# Substitutions in a minibinder against an SH2 domain-containing protein

The target is an SH2 domain-containing protein from Neognathae.

Target sequence: MGHGGEWWYAGRISRQLAEERLLKCKHPGAFLIRDSESSPGEFSISVNYGQHVQHFKVLREKNGKYFLWEEKFNSLNELVDFYRTTTIAKKQQIFLRDEDQTQEVPSGDGNVQGWGVE

Starting binder: GFKEAVDRAIEILKEYAKNAEEAVKEFPEFKIPEVDLVNQLIQTAQVLRVAKEEGSREAVIKELKKLGDDDGMGDPVDWAIELLKELEKQ

Co-folded model of the target and the binder:
């Protein structure tokens, strides 16, 4: 559990790139937090739902607490940890889990040039 | 006023979410998009509630549009904007 170097914080990546990345994981609940493209300093959570990705805006109360729904948190870490054991989705059972250790995303087997026979 | 139009829009969006939820219960095997819609409608209502505290119409509309762009909630955002336009005319 790397507190200051959380693997789930992806920084400023697009919504589309987050979707592509999370769908490679094949595990419902795989997630990342990204900076909002429209509002630097604000955050979104992108979550693998199995066959598609859903996104959630992280909201702030006036007192600075973070939230998605009813529960409020003092930090993003606490928010993330809460939704590891409480579903993040209304009407569905989606629990946050760390993204698989996908370093870079090469083509996989190293002979990608041959699969298109191009 | 404007804040009351926002409160009414929030109530209507929550009602839309309840309607989507009921549709999912009736046809659960074919309603995955409605489950997503429930979450999106509730989040859109939450964005309205938070943005209302900033006070200006332009700020609220701007926050809604960001939600559509950043988080892909196009239909709920469009509905919220239309609701605000209609409710303010009254």
């Amino acid at each position: 559990m790397g507190h200051g170097g959380e693997w789930w914080y992806a920084g400023r990546i697009s919504r589309q790139l987050a979707e592509e990345r999370l769908l490679k994981c094949k595990h419902p609940g795989a997630f990342l937090i990204r900076d909002s493209e429209s509002s630097p300093g604000e955050f979104s959570i992108s979550v693998n739902y199995g066959q598609h990705v859903q996104h959630f805006k992280v909201l702030r109360e006036k007192n600075g607490k973070y939230f998605l729904w009813e529960e409020k948190f003092n930090s993003l870490n606490e928010l993330v940890d809460f939704y590891r054991t409480t579903t993040i989705a209304k009407k569905q059972q989606i629990f946050l889990r760390d993204e698989d250790q996908t370093q870079e995303v090469p083509s996989g087997d190293g002979n990608v040039q041959g699969w298109g026979v191009e | 006023g404007f804040k009351e139009a926002v409160d009414r829009a929030i109530e209507i969006l929550k009602e839309y979410a309840k309607n989507a939820e009921e549709a999912v219960k009736e046809f659960p095997e074919f309603k995955i998009p409605e489950v997503d819609l429930v979450n999106q409608l509730i989040q859109t209502a939450q964005v309205l509630r938070v943005a209302k505290e900033e006070g200006s119409r332009e700020a609220v509309i701007k926050e809604l549009k960001k939600l559509g762009d950043d988080d892909g909630m196009g239909d709920p955002v469009d509905w919220a904007i239309e609701l605000l336009k209609e409710l303010e005319k009254q």

All structures and binding outcomes here are computational estimates, and none has been measured.

## E21K+N39K+K66I

E21K+N39K+K66I is predicted to diminish binding sharply compared with the starting binder, our first template. On binder helix 1, E21K replaces a salt bridge to target K91 with a like charge. On helix 2, N39K loses a hydrogen bond to the target's K90 backbone, and on helix 3, K66I loses one to target S39. New lysines may be unwelcome beside the target's own, though the effects cannot be separated.

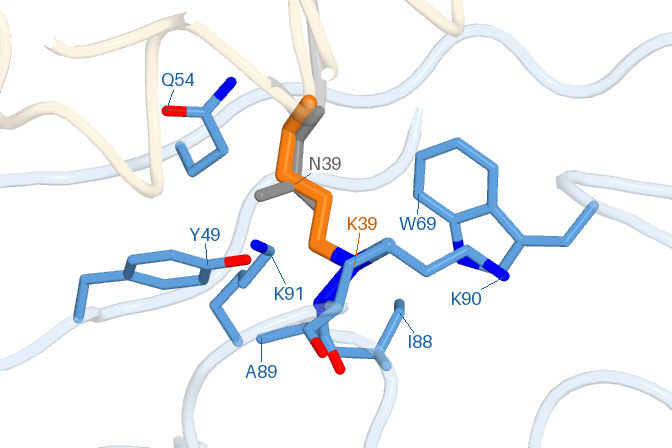
N39K, with the old side chain gray, the new one orange, and target residues including W69, K90 and K91 blue. Dashes in these pictures mark polar contacts in a single prediction; the text follows the consensus of the predictions, so the two can differ.

## D36K+Q43Y+D71P

D36K+Q43Y+D71P is expected to hurt badly. In the template, D36 hydrogen-bonds to target H52, Q43 to the target's K57 and L68 backbone, and D71 forms a salt bridge with target R34. A charge reversal, a bulky ring and a proline could each disrupt this polar network, but the candidate has no reliable bound structure to inspect.

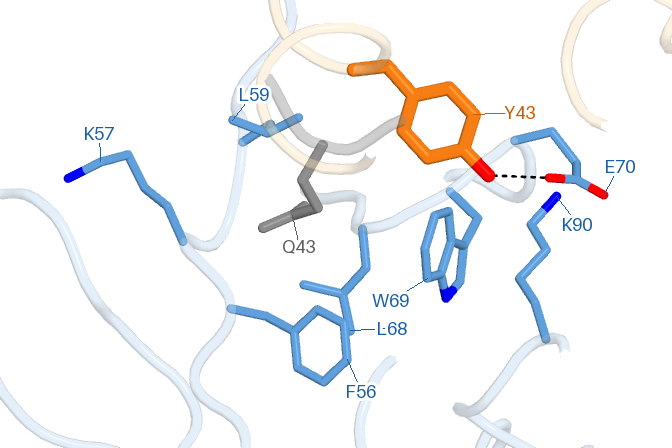
Q43Y among target residues including F56, K57 and W69.

## V38W+Q46W

With V38W+Q46W, the design is far less likely to bind, by the model. On the template's helix 2, V38 only grazes target K90 and K91, while Q46 rests on target L59 and hydrogen-bonds to the W69 backbone. The tryptophans may be too large, although the candidate's placement is too uncertain to tell.

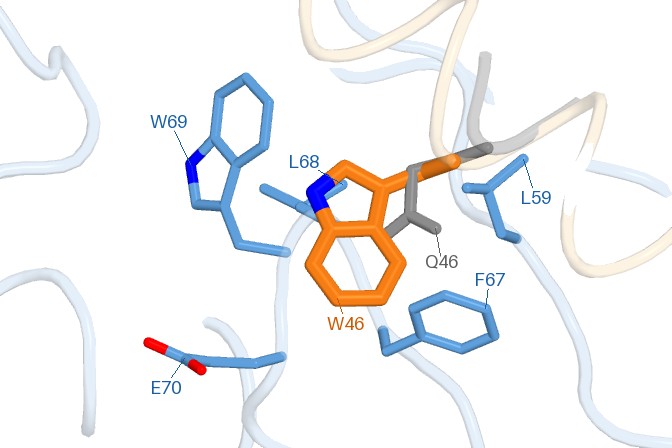
Q46W near target L59, F67 and W69.

## I32S+R49Y+D69Y

I32S+R49Y+D69Y is predicted to diminish binding greatly. The template's I32 brushes target H52, its R49 pairs with target E61, and its D69 backbone hydrogen-bonds to target R15. The tyrosines trade charge for bulk, but without a dependable pose the cause stays open.

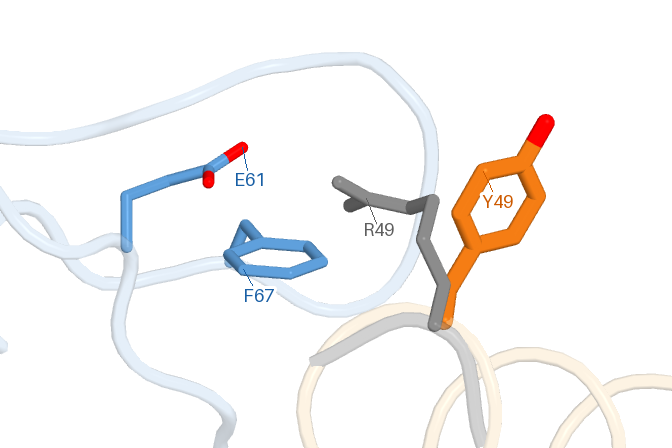
R49Y laid onto the template's pose, with target E61 and F67.

## E21Q

E21Q is expected to make little difference, so the template stays. The neutral amide gives up the salt bridge to target K91, while binder V38 settles against that lysine and binder N39 against target F56. The bridge appears dispensable, so its loss alone probably does not explain the first candidate.

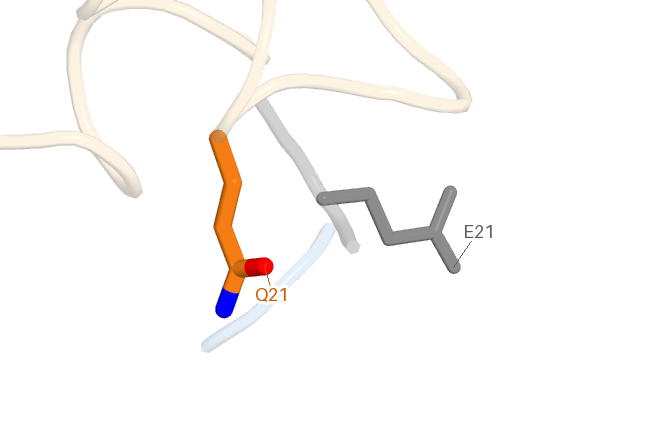
E21Q, with the old binder laid onto the new pose and no target residue close enough to draw.

## Q40T+D71Q

Q40T+D71Q is expected to hurt. Binder Q40 has only a glancing contact with target Q54 to lose. On helix 3, however, D71Q forfeits the salt bridge to target R34 and the hydrogen bond to target S44. The missing charge is the likelier cause, though it is not tested alone.

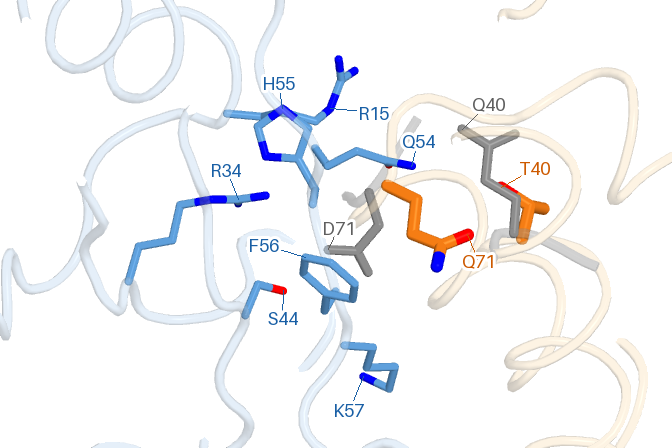
D71Q and Q40T with target residues including R34, S44 and Q54.

## Q46R

Q46R alone makes the design far less likely to bind, by the model, and leaves no trustworthy pose. The template's glutamine fits against target L59 and the W69 backbone, a spot that may not accommodate arginine's length or positive charge.

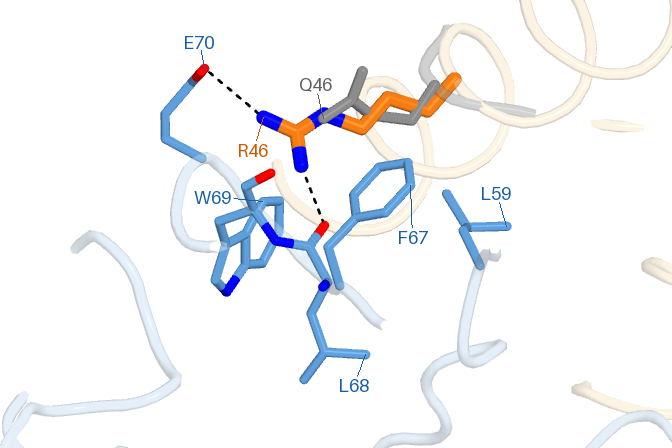
Q46R beside target L59, L68 and W69.

## Q40E

Q40E leaves predicted binding about level and is not kept. The glutamate on helix 2 turns a faint contact with target Q54 into a hydrogen bond. Perhaps the cost of drawing a carboxylate out of water offsets that gain.

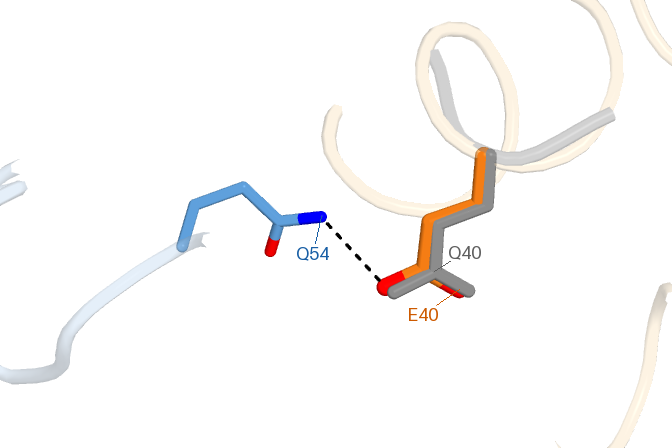
Q40E and target Q54.

## D70E

D70E is predicted to boost binding and becomes the template. This helix 3 residue keeps its backbone hydrogen bond to target R34 and its bonds to target S36 and S38. It now also presses against S36 and bonds to the S38 backbone. The extra methylene seems to seat the same charge more snugly in this serine-rich loop.

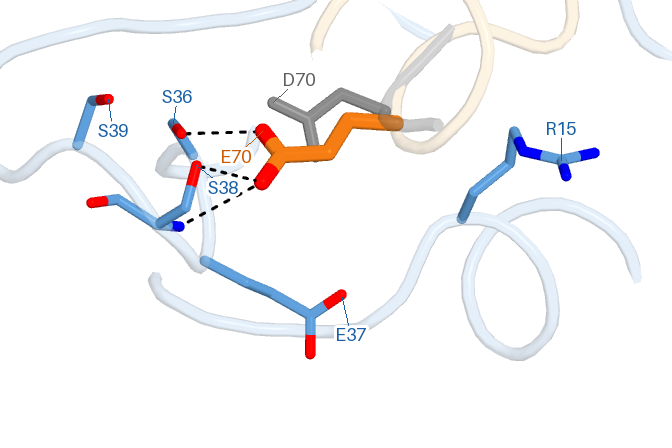
D70E with target R15, S36, E37, S38 and S39.

## I32E+I42L

I32E+I42L is expected to help, and both helix 2 substitutions join the template. Binder E32 lies against target H52 and hydrogen-bonds to it, where isoleucine hardly reached. Binder L42 spans target W69 and K90, whereas the template's I42 meets only W69. A polar partner for histidine, a better hydrophobic fit, or both could be responsible.

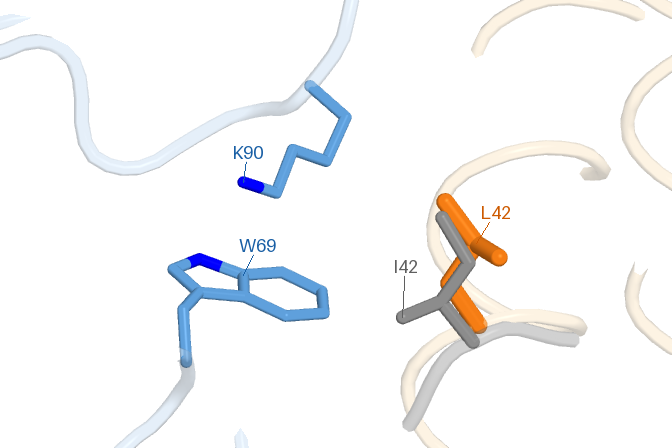
I42L with target W69 and K90.

## E21K+L42V+D71N

The E21K+L42V+D71N candidate is less likely to bind, by the model. Binder K21 loses the bridge to target K91, and the shorter V42 no longer reaches target K90. Binder N71 still hydrogen-bonds to target S44 but, being neutral, cannot form a salt bridge with R34. Any of these losses may contribute.

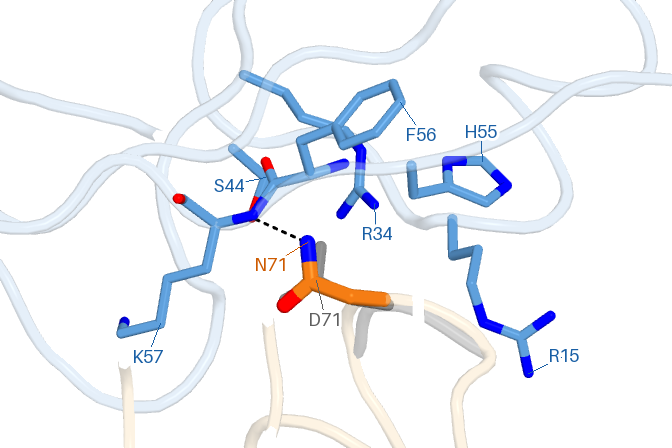
D71N among target residues including R34, S44 and H55.

## Q43E+K66E

Q43E+K66E is predicted to diminish binding severely, with no convincing complex. In the template, Q43 lies on target F56 and W69 and bonds to the K57 backbone, while binder K66 pairs with target E42. Plausibly, one glutamate buries a charge among aromatic rings and the other turns attraction into repulsion.

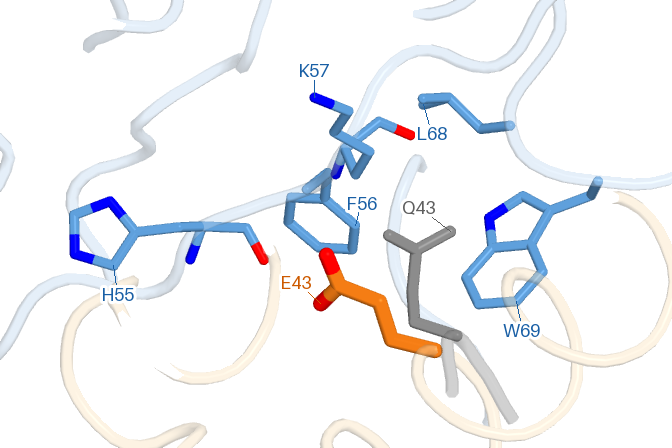
Q43E laid onto the template's pose, near target F56, K57 and W69.

## R49K+D71L

R49K+D71L is expected to hurt greatly, and the binder docks differently. Its nonpolar L71 abandons target R34, S44 and H55. Binder K49 finds a salt bridge with the target's E70, where the template's R49 has no lasting partner. That pairing may simply reflect the shifted pose.

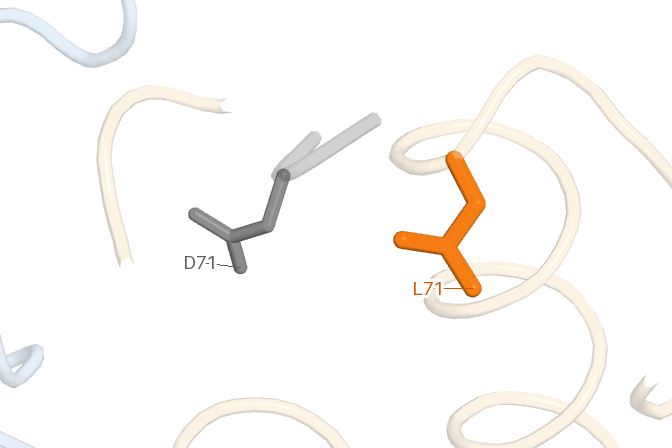
D71L, with the old binder laid onto the new pose and no target residue within drawing range.

## D69Y

On its own, D69Y is predicted to diminish binding steeply, again without a credible pose. It could therefore account for the earlier I32S+R49Y+D69Y result. Binder D69 bonds to target R15 through its backbone, which tyrosine also has, so the contacts do not explain the loss. Negative charge or small size may matter here.

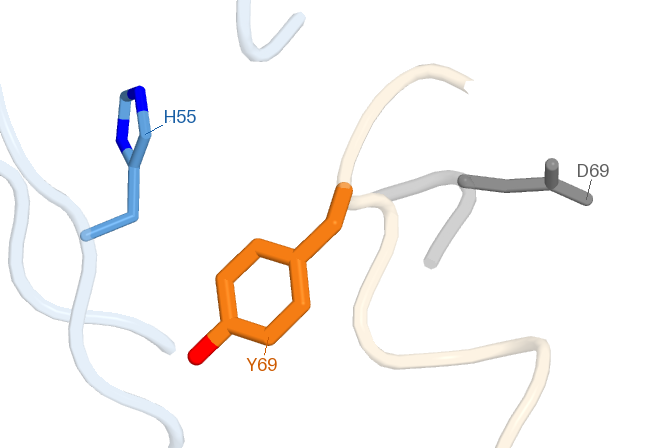
D69Y laid onto the template's pose, with target H55.

## Q43N+Q46A+K66A

Shortening side chains with Q43N+Q46A+K66A is expected to hurt. Binder N43 holds on to target F56 and the K57 backbone but loses W69. Binder A46 cannot make glutamine's hydrogen bonds to the target's L68 and W69 backbone, and A66 gives up target S39 and E42. Lost reach and lost polar groups may both count.

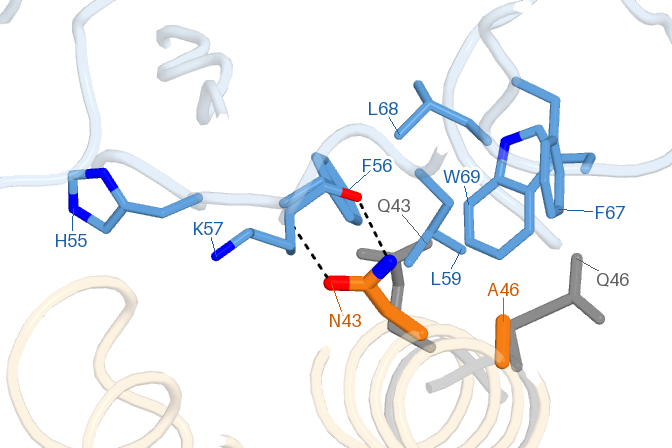
Q43N and Q46A with target residues including F56, L59 and W69.

## E53K

With E53K, the design is about as likely to bind, by the model, and the template is unchanged. This helix 2 residue goes from resting on target K62 to scarcely meeting it. Tolerance of a charge reversal suggests the contact contributes little.

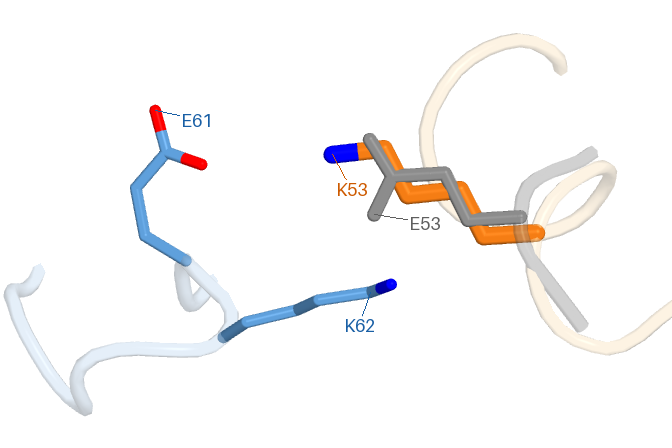
E53K near target E61 and K62.

## V35L+Q46N+D75N

V35L+Q46N+D75N is predicted to boost binding and is carried forward. Binder L35 keeps valine's contacts with target K91 and Q92, while nearby binder D36 and N39 gain hydrogen bonds to Q92. The shorter N46 still bonds to the target's L68 backbone but lets go of W69. Position 75, on binder helix 4, has no persistent target contact before or after. A closer fit around Q92 may explain the gain, but no single substitution can take credit.

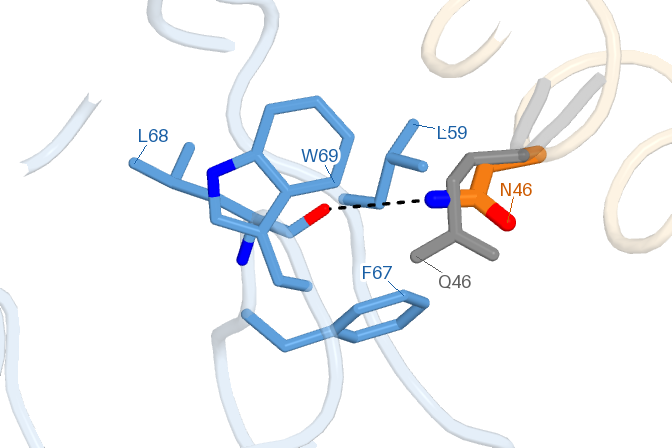
Q46N with target L59, F67, L68 and W69.

## E32L+D71E

E32L+D71E is expected to hurt. Binder E71 preserves the links to target R34 and S44. However, binder L32 leaves target H52, and the binder's D36 and N39 lose their hydrogen bonds to target Q92. The contacts point toward E32L, although a cost from the longer acid cannot be excluded.

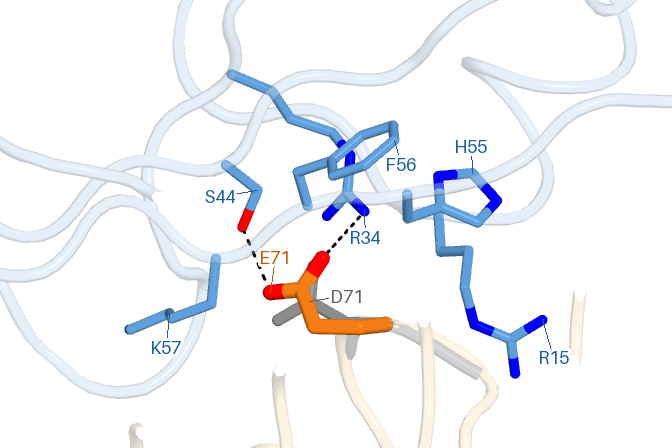
D71E among target residues including R34, S44 and K57.

## The resulting design

The best design overall carries I32E+V35L+I42L+Q46N+D70E+D75N. It is far more likely to bind than the start, by the model, and its interface is predicted with confidence.

Final binder: GFKEAVDRAIEILKEYAKNAEEAVKEFPEFKEPELDLVNQLLQTANVLRVAKEEGSREAVIKELKKLGDEDGMGNPVDWAIELLKELEKQ

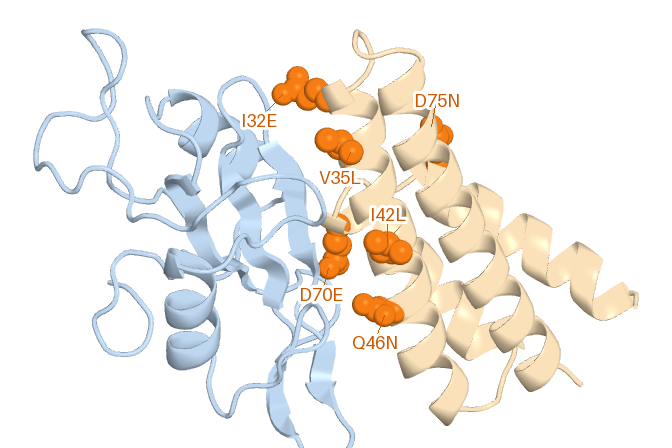
The final complex, with the target pale blue, the binder pale orange, and side chains that differ from the start as orange spheres.

## What this target wants from a binder

On binder helix 3, the predictions favor an acidic run: D69 beside target R15, E70 reaching the target's S36 and S38, and D71 engaging target R34 and S44. Glutamate at 70 is the only predicted gain traced to a single substitution. Every candidate replacing D71 fares worse, though each carries other changes.

On helix 2, they favor neutral amides at 39, 43 and 46 that hydrogen-bond to the target's backbone. They also favor leucine at 42 against target W69 and K90, leucine at 35 against target K91 and Q92, and glutamate at 32 beside target H52. These preferences rest mostly on combined substitutions, while binder positions 21, 40 and 53 each tolerate the single change tried.

The predictions argue most directly against arginine at binder position 46 and tyrosine at 69. More tentatively, they discourage removing the charge at 71, placing lysine at 39, and adding bulk or charge at 43.